# Tuning a nanobody against a COX assembly mitochondrial protein

The surface this nanobody covered on its target, a COX assembly mitochondrial protein from Endopterygota, was mostly helical. It mixed the aromatic rings of phenylalanine and tryptophan with charged side chains, chiefly glutamates, and included an asparagine from a loop. All structures and binding changes here were predicted by computation, not observed in an experiment.

Target sequence: MSLEQQPAVDPHNPHGLGDPNDTRLRKVEREVLIPKIMRDRAKTEFCSKEVADFQECCKASSILMVATCRKQNSALKECLTQWYQNEAFKEECKQIYLQERADYRSTGIPKKHRLEKL

Starting nanobody: QVQLQESGGGLVQPGSSLRLSCAASGFYIELYNMHWVRQAPGKGPEWVSIIGWNDGKTNYATSVKGRFSISRDNPSKTLYLQMNSLRPEDSAVYYCARSKGGSRDPSPGLIGIEYRGQGTQVTVSS

Residues are numbered sequentially along each chain, without an antibody numbering scheme. Each step mutated the running best, initially the starting nanobody, within its binding loops, CDR1, CDR2 and CDR3.

## Step 1: Glu30Arg

The binder with Glu30Arg was a weaker predicted hit than the running best and was dropped. Glu30, in CDR1, had rested against target Ala88. Arginine reversed the charge and lengthened the side chain, but the variant could not be placed reliably on the target, so the cause stayed unclear.

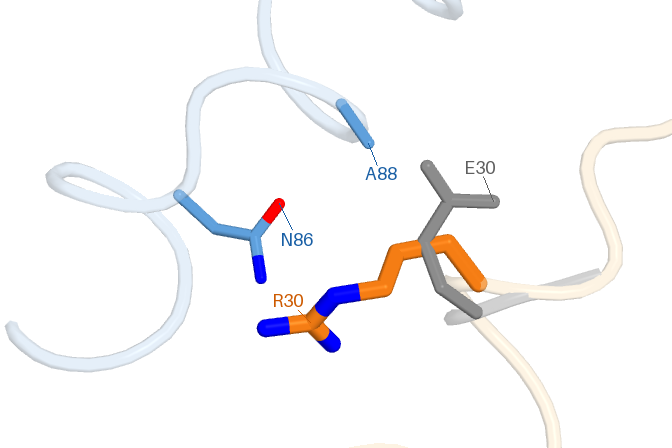
Glu30Arg overlaid on the earlier pose, with the old side chain in gray, the new one in orange, and target Asn86 and Ala88 in blue. In every panel, a dashed line is a polar contact in that particular model; the discussion ignores those that don't recur across predictions.

## Step 2: Tyr32Leu

For Tyr32Leu, the computed call was worse, so tyrosine stayed. This CDR1 residue had packed against target Phe46, whereas the leucine variant had no dependable pose. Leucine is hydrophobic but lacks the flat ring and the hydroxyl, either of which may have mattered.

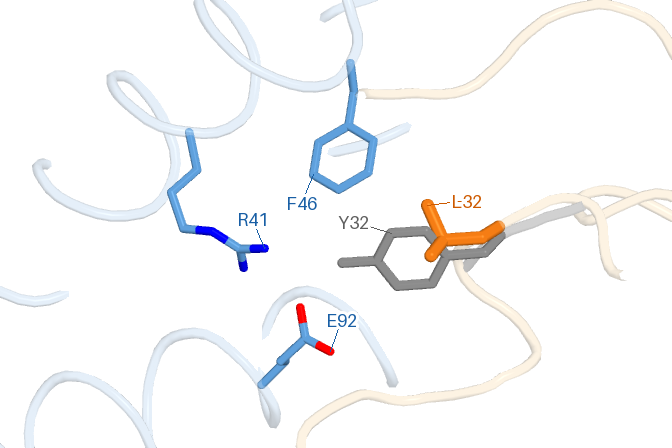
Tyr32Leu overlaid on the earlier pose, beside target Arg41, Phe46 and Glu92.

## Step 3: Phe27Lys

My read on Phe27Lys was a probable loss in predicted affinity, and it was set aside. Phe27 in CDR1 had only grazed target Glu92, yet with lysine the binder's placement became uncertain. So slight a contact explained little; perhaps the ring supported the loop's own shape.

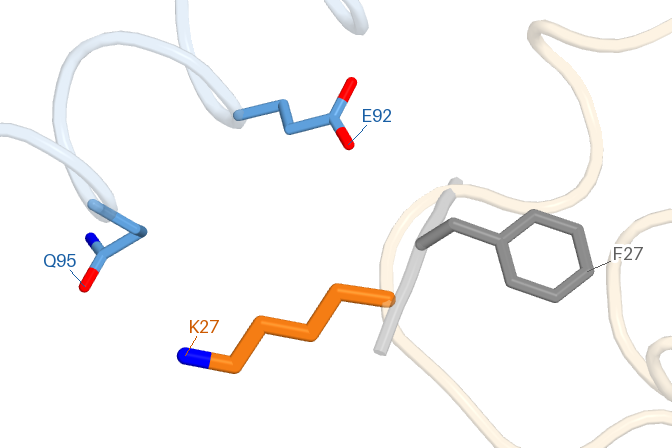
Phe27Lys with target Glu92 and Gln95.

## Step 4: Trp53Phe/Ser103Tyr

The binder with Trp53Phe/Ser103Tyr was modelled as a comparable hit to the running best, which stayed unchanged. In CDR2, Trp53 had lain against target Gln82 and Trp83, and the smaller phenylalanine kept only Trp83. In CDR3, Ser103's hydrogen bond to target Glu50 gave way to tyrosine packing against target Lys49. The mutations may each have been neutral or may have offset one another.

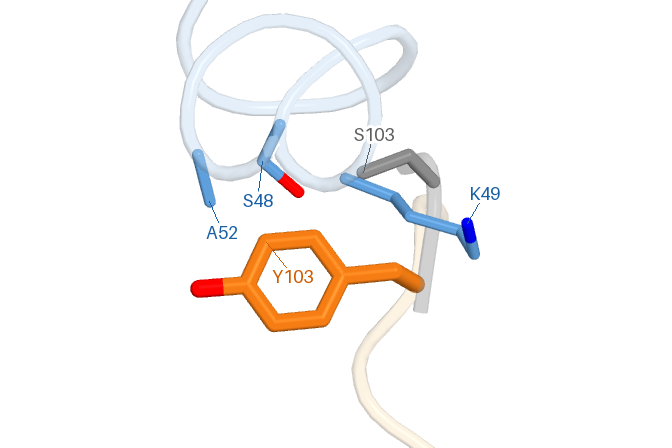
Ser103Tyr with target Ser48, Lys49 and Ala52, the old binder overlaid on the new pose.

## Step 5: Tyr28His/Glu30Leu

Tyr28His/Glu30Leu drew a worse call in the prediction, and neither mutation was kept. In CDR1, Tyr28 had covered target Ala88, Glu91 and Glu92, with a backbone hydrogen bond to Glu92, while Glu30 met target Ala88. No convincing complex emerged for the variant. A smaller ring or a lost charge could each have been responsible.

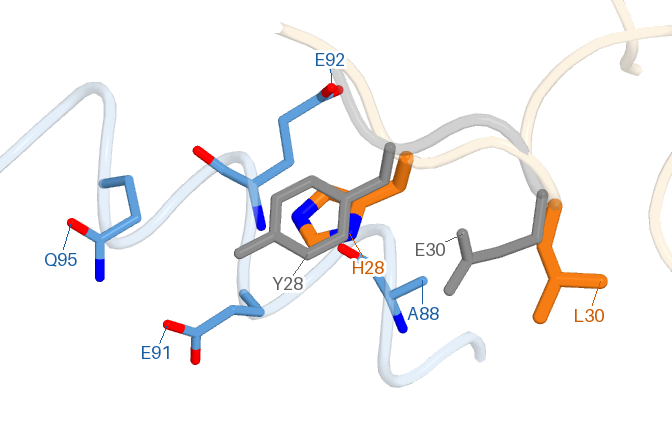
Tyr28His/Glu30Leu with target Ala88, Glu91, Glu92 and Gln95.

## Step 6: Asn54Asp

I read Asn54Asp as probably no real difference in predicted affinity, so asparagine remained. Both versions of this CDR2 residue just brushed target Gln82, and elsewhere binder Tyr32 gained packing against target Glu92. Aspartate is nearly the same shape as asparagine, and its charge appeared to be tolerated at so light a contact.

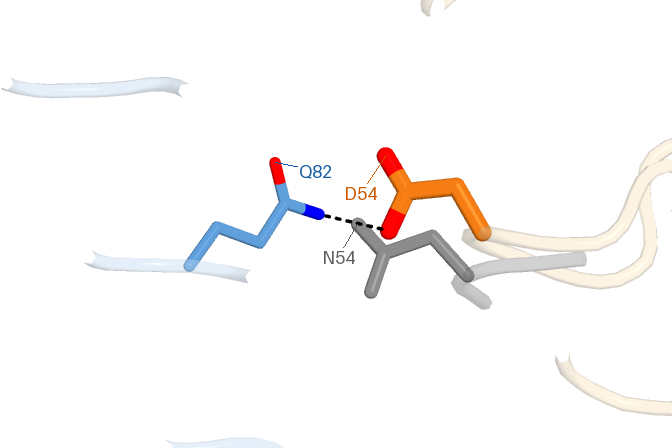
Asn54Asp beside target Gln82.

## Step 7: Asn54Leu

With Asn54Leu, the binder was a weaker predicted hit than the running best and went no further. Asparagine had made glancing contact with target Gln82; leucine left the docking unresolved. Since aspartate had been tolerated, this position seemed to prefer a small polar side chain to a greasy one.

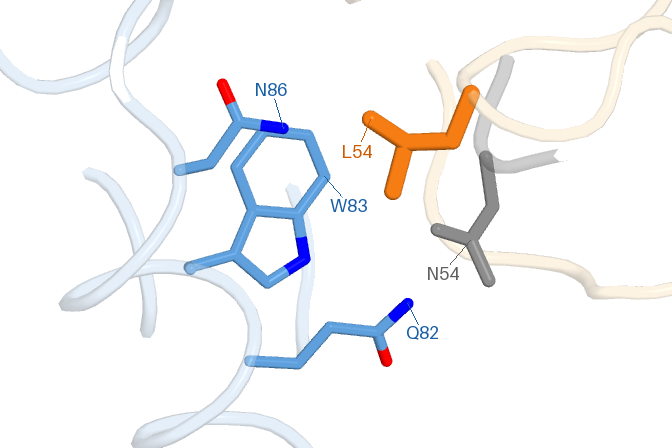
Asn54Leu with target Gln82, Trp83 and Asn86.

## Step 8: Gly101Trp

The computed call on Gly101Trp was worse, and glycine stayed. Gly101 in CDR3 had sat just within reach of target Phe46 and Trp83. Tryptophan might seem a natural partner for those rings, but the variant settled into no trustworthy pose. There may have been too little room, or the loop may have needed glycine's backbone freedom.

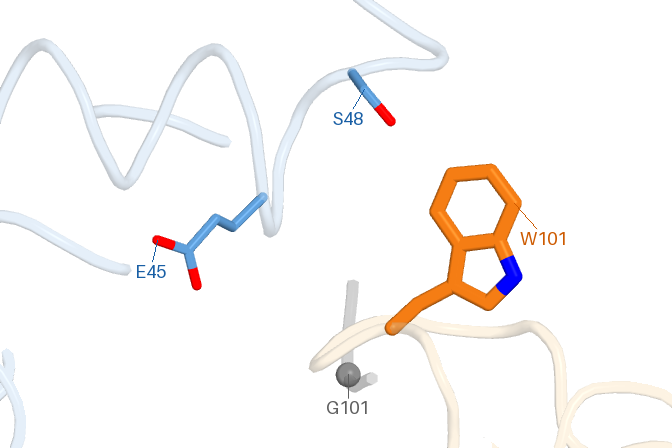
Gly101Trp overlaid on the earlier pose, near target Glu45 and Ser48.

## Step 9: Leu31Ile

My read on Leu31Ile was a probable gain in predicted affinity, and it became the running best. Before and after, this CDR1 residue nestled against target Trp83, Ala88, Phe89 and Glu92, so the contacts alone did not explain the gain. Isoleucine branches closer to the backbone and may have fitted this largely hydrophobic patch more snugly.

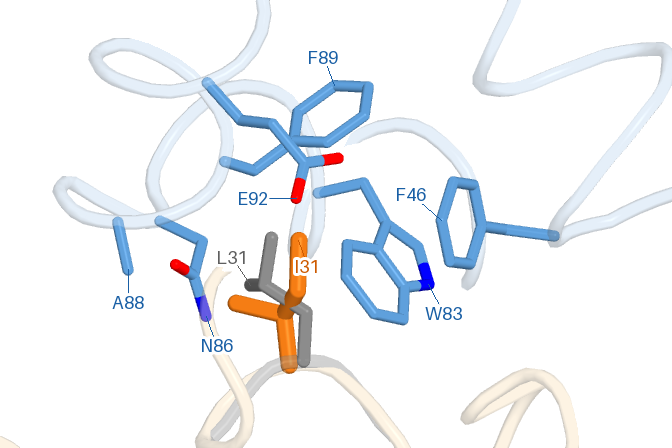
Leu31Ile among target Phe46, Trp83, Asn86, Ala88, Phe89 and Glu92.

## Step 10: Lys100Asn

The binder with Lys100Asn was predicted to be a far weaker hit than the running best and was discarded. Lys100 in CDR3 had stretched along target Glu45 and Phe46; with asparagine, no clear binding mode was found. Lysine's long carbon chain and positive tip plausibly suited an aromatic ring beside an acid, and asparagine offered neither.

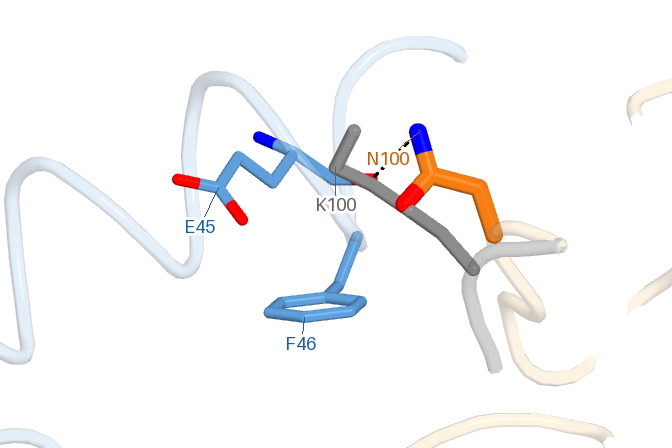
Lys100Asn with target Glu45 and Phe46.

## Step 11: Phe27Asn/Ser103Leu

For Phe27Asn/Ser103Leu, the modelled call was far worse, leaving the running best in place. Binder Phe27 had skimmed target Glu92, and binder Ser103 had hydrogen-bonded to target Glu50, which leucine's side chain cannot do. The variant's pose was too uncertain to read. Step 3 made the lost phenylalanine a suspect, but the two effects could not be separated.

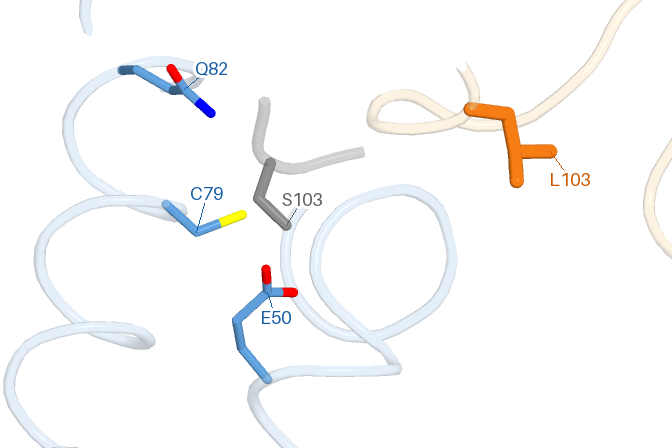
Ser103Leu overlaid on the earlier pose, near target Glu50, Cys79 and Gln82.

## Step 12: Trp53Pro

I read Trp53Pro as a likely gain in computed affinity, and it joined Ile31 in the running best. The binder's tryptophan had packed against target Trp83, which proline touched only lightly. Next door, however, binder Asn54 gained a hydrogen bond to target Asn86. The compact, rigid proline may have positioned CDR2 to reach that loop residue.

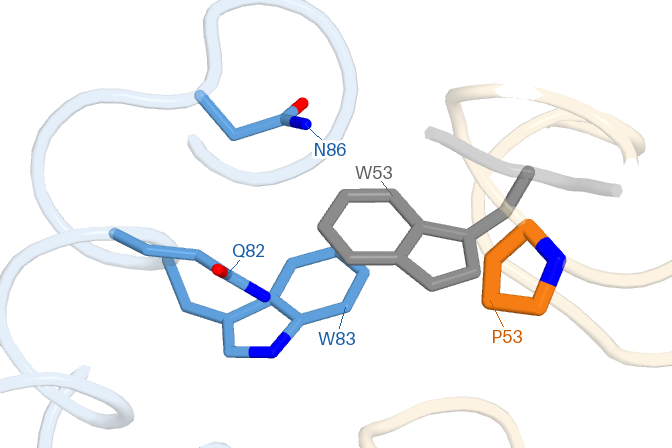
Trp53Pro with target Gln82, Trp83 and Asn86.

## Step 13: Tyr32Asn

The binder carrying Tyr32Asn was a far weaker predicted hit than the running best, so tyrosine was retained. By now Tyr32 hydrogen-bonded to target Arg41 and Glu92 and packed against target Phe46 and Glu92. The variant could not be docked with confidence. Together with step 2, this suggested that neither a greasy nor a short polar side chain could replace a ring with a hydroxyl.

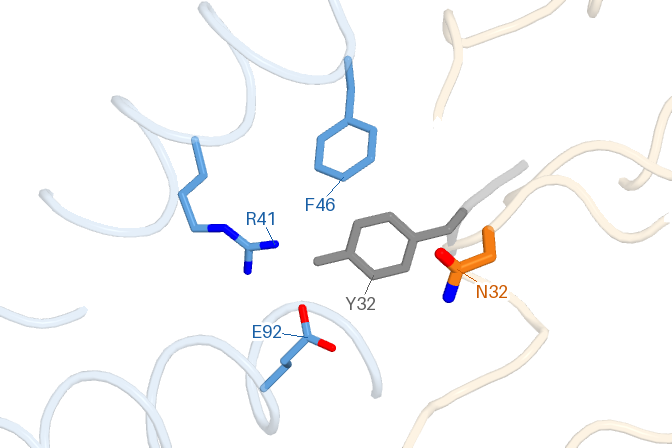
Tyr32Asn with target Arg41, Phe46 and Glu92.

## Step 14: Ile31Leu/Asn54His

The predicted call on Ile31Leu/Asn54His was worse, and the pair was dropped. Returning binder position 31 to leucine lost the contact isoleucine had by then made with target Phe46, while preserving the others. Binder His54 kept the hydrogen bond to target Asn86, added one to target Trp83, and packed against target Gln82 and Trp83. Undoing step 9 probably contributed to the loss, though histidine's own effect was not isolated.

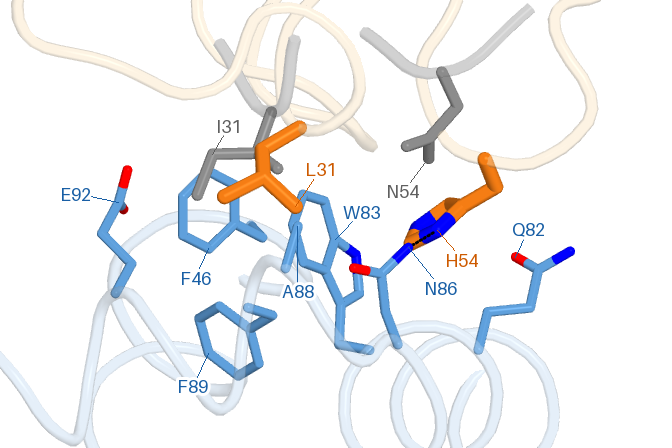
Ile31Leu/Asn54His with target Phe46, Gln82, Trp83, Asn86, Ala88, Phe89 and Glu92.

## Step 15: Pro106Leu/Glu114Ala

My read on Pro106Leu/Glu114Ala was a probable gain in modelled affinity, and both mutations were carried forward. Neither CDR3 position touched the target consistently, before or after, so contacts offered no explanation. Replacing proline may have relaxed the loop, and removing a negative charge may have helped near a glutamate-rich surface, but neither mutation was tried alone.

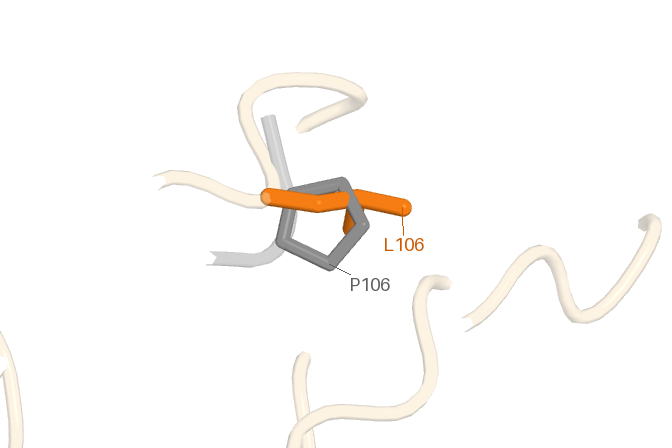
Pro106Leu, with no target residue close enough to be drawn.

## Step 16: Asn54Phe

The binder with Asn54Phe was a weaker computed hit than the running best and was not kept. Phenylalanine leaned on target Gln82, Trp83 and Asn86 but gave up the hydrogen bond to Asn86, and binder Lys100 lost its packing against target Glu45. The added hydrophobic surface apparently did not make up for those losses.

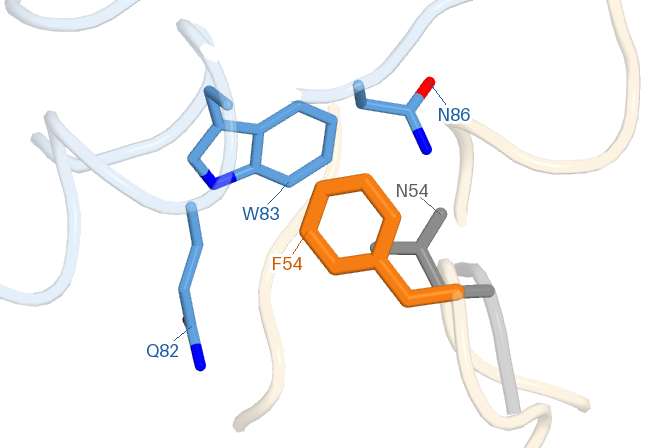
Asn54Phe with target Gln82, Trp83 and Asn86.

## The best design

The best design overall carried Leu31Ile/Trp53Pro/Pro106Leu/Glu114Ala. It was predicted to bind far better than the start, with a confidently modelled interface.

Final nanobody: QVQLQESGGGLVQPGSSLRLSCAASGFYIEIYNMHWVRQAPGKGPEWVSIIGPNDGKTNYATSVKGRFSISRDNPSKTLYLQMNSLRPEDSAVYYCARSKGGSRDLSPGLIGIAYRGQGTQVTVSS

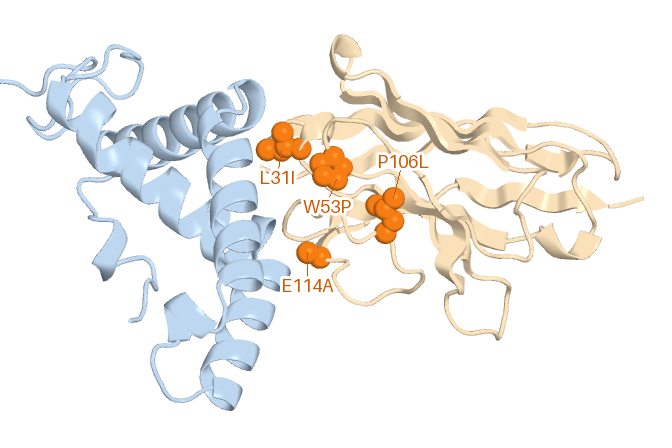
The whole final complex, with the target in pale blue, the binder in pale orange, and side chains that differ from the start as orange spheres.

## What this target wants from a binder

The predictions favored an interface carried largely by CDR1. Isoleucine at position 31 was preferred to leucine against target Phe46, Trp83, Ala88, Phe89 and Glu92. Binder Tyr32 supplied a ring for target Phe46 and hydrogen bonds to target Arg41 and Glu92. Alongside them, binder Tyr28 covered target Ala88, Glu91 and Glu92, and binder Glu30 rested on target Ala88.

In CDR2, they favored a compact proline at 53 against target Trp83, followed by a small polar residue, with Asn54 bonding to target Asn86. In CDR3, they favored the long, positive Lys100 against target Glu45, plus the Leu106/Ala114 pair, which made no steady contact.

The changes to avoid, by these predictions, were removing the binder's ring at 32, shortening and neutralizing Lys100, placing hydrophobic side chains at 54, and putting arginine at 30. Binder Phe27 and Gly101 also looked best left alone, despite scarcely reaching the target.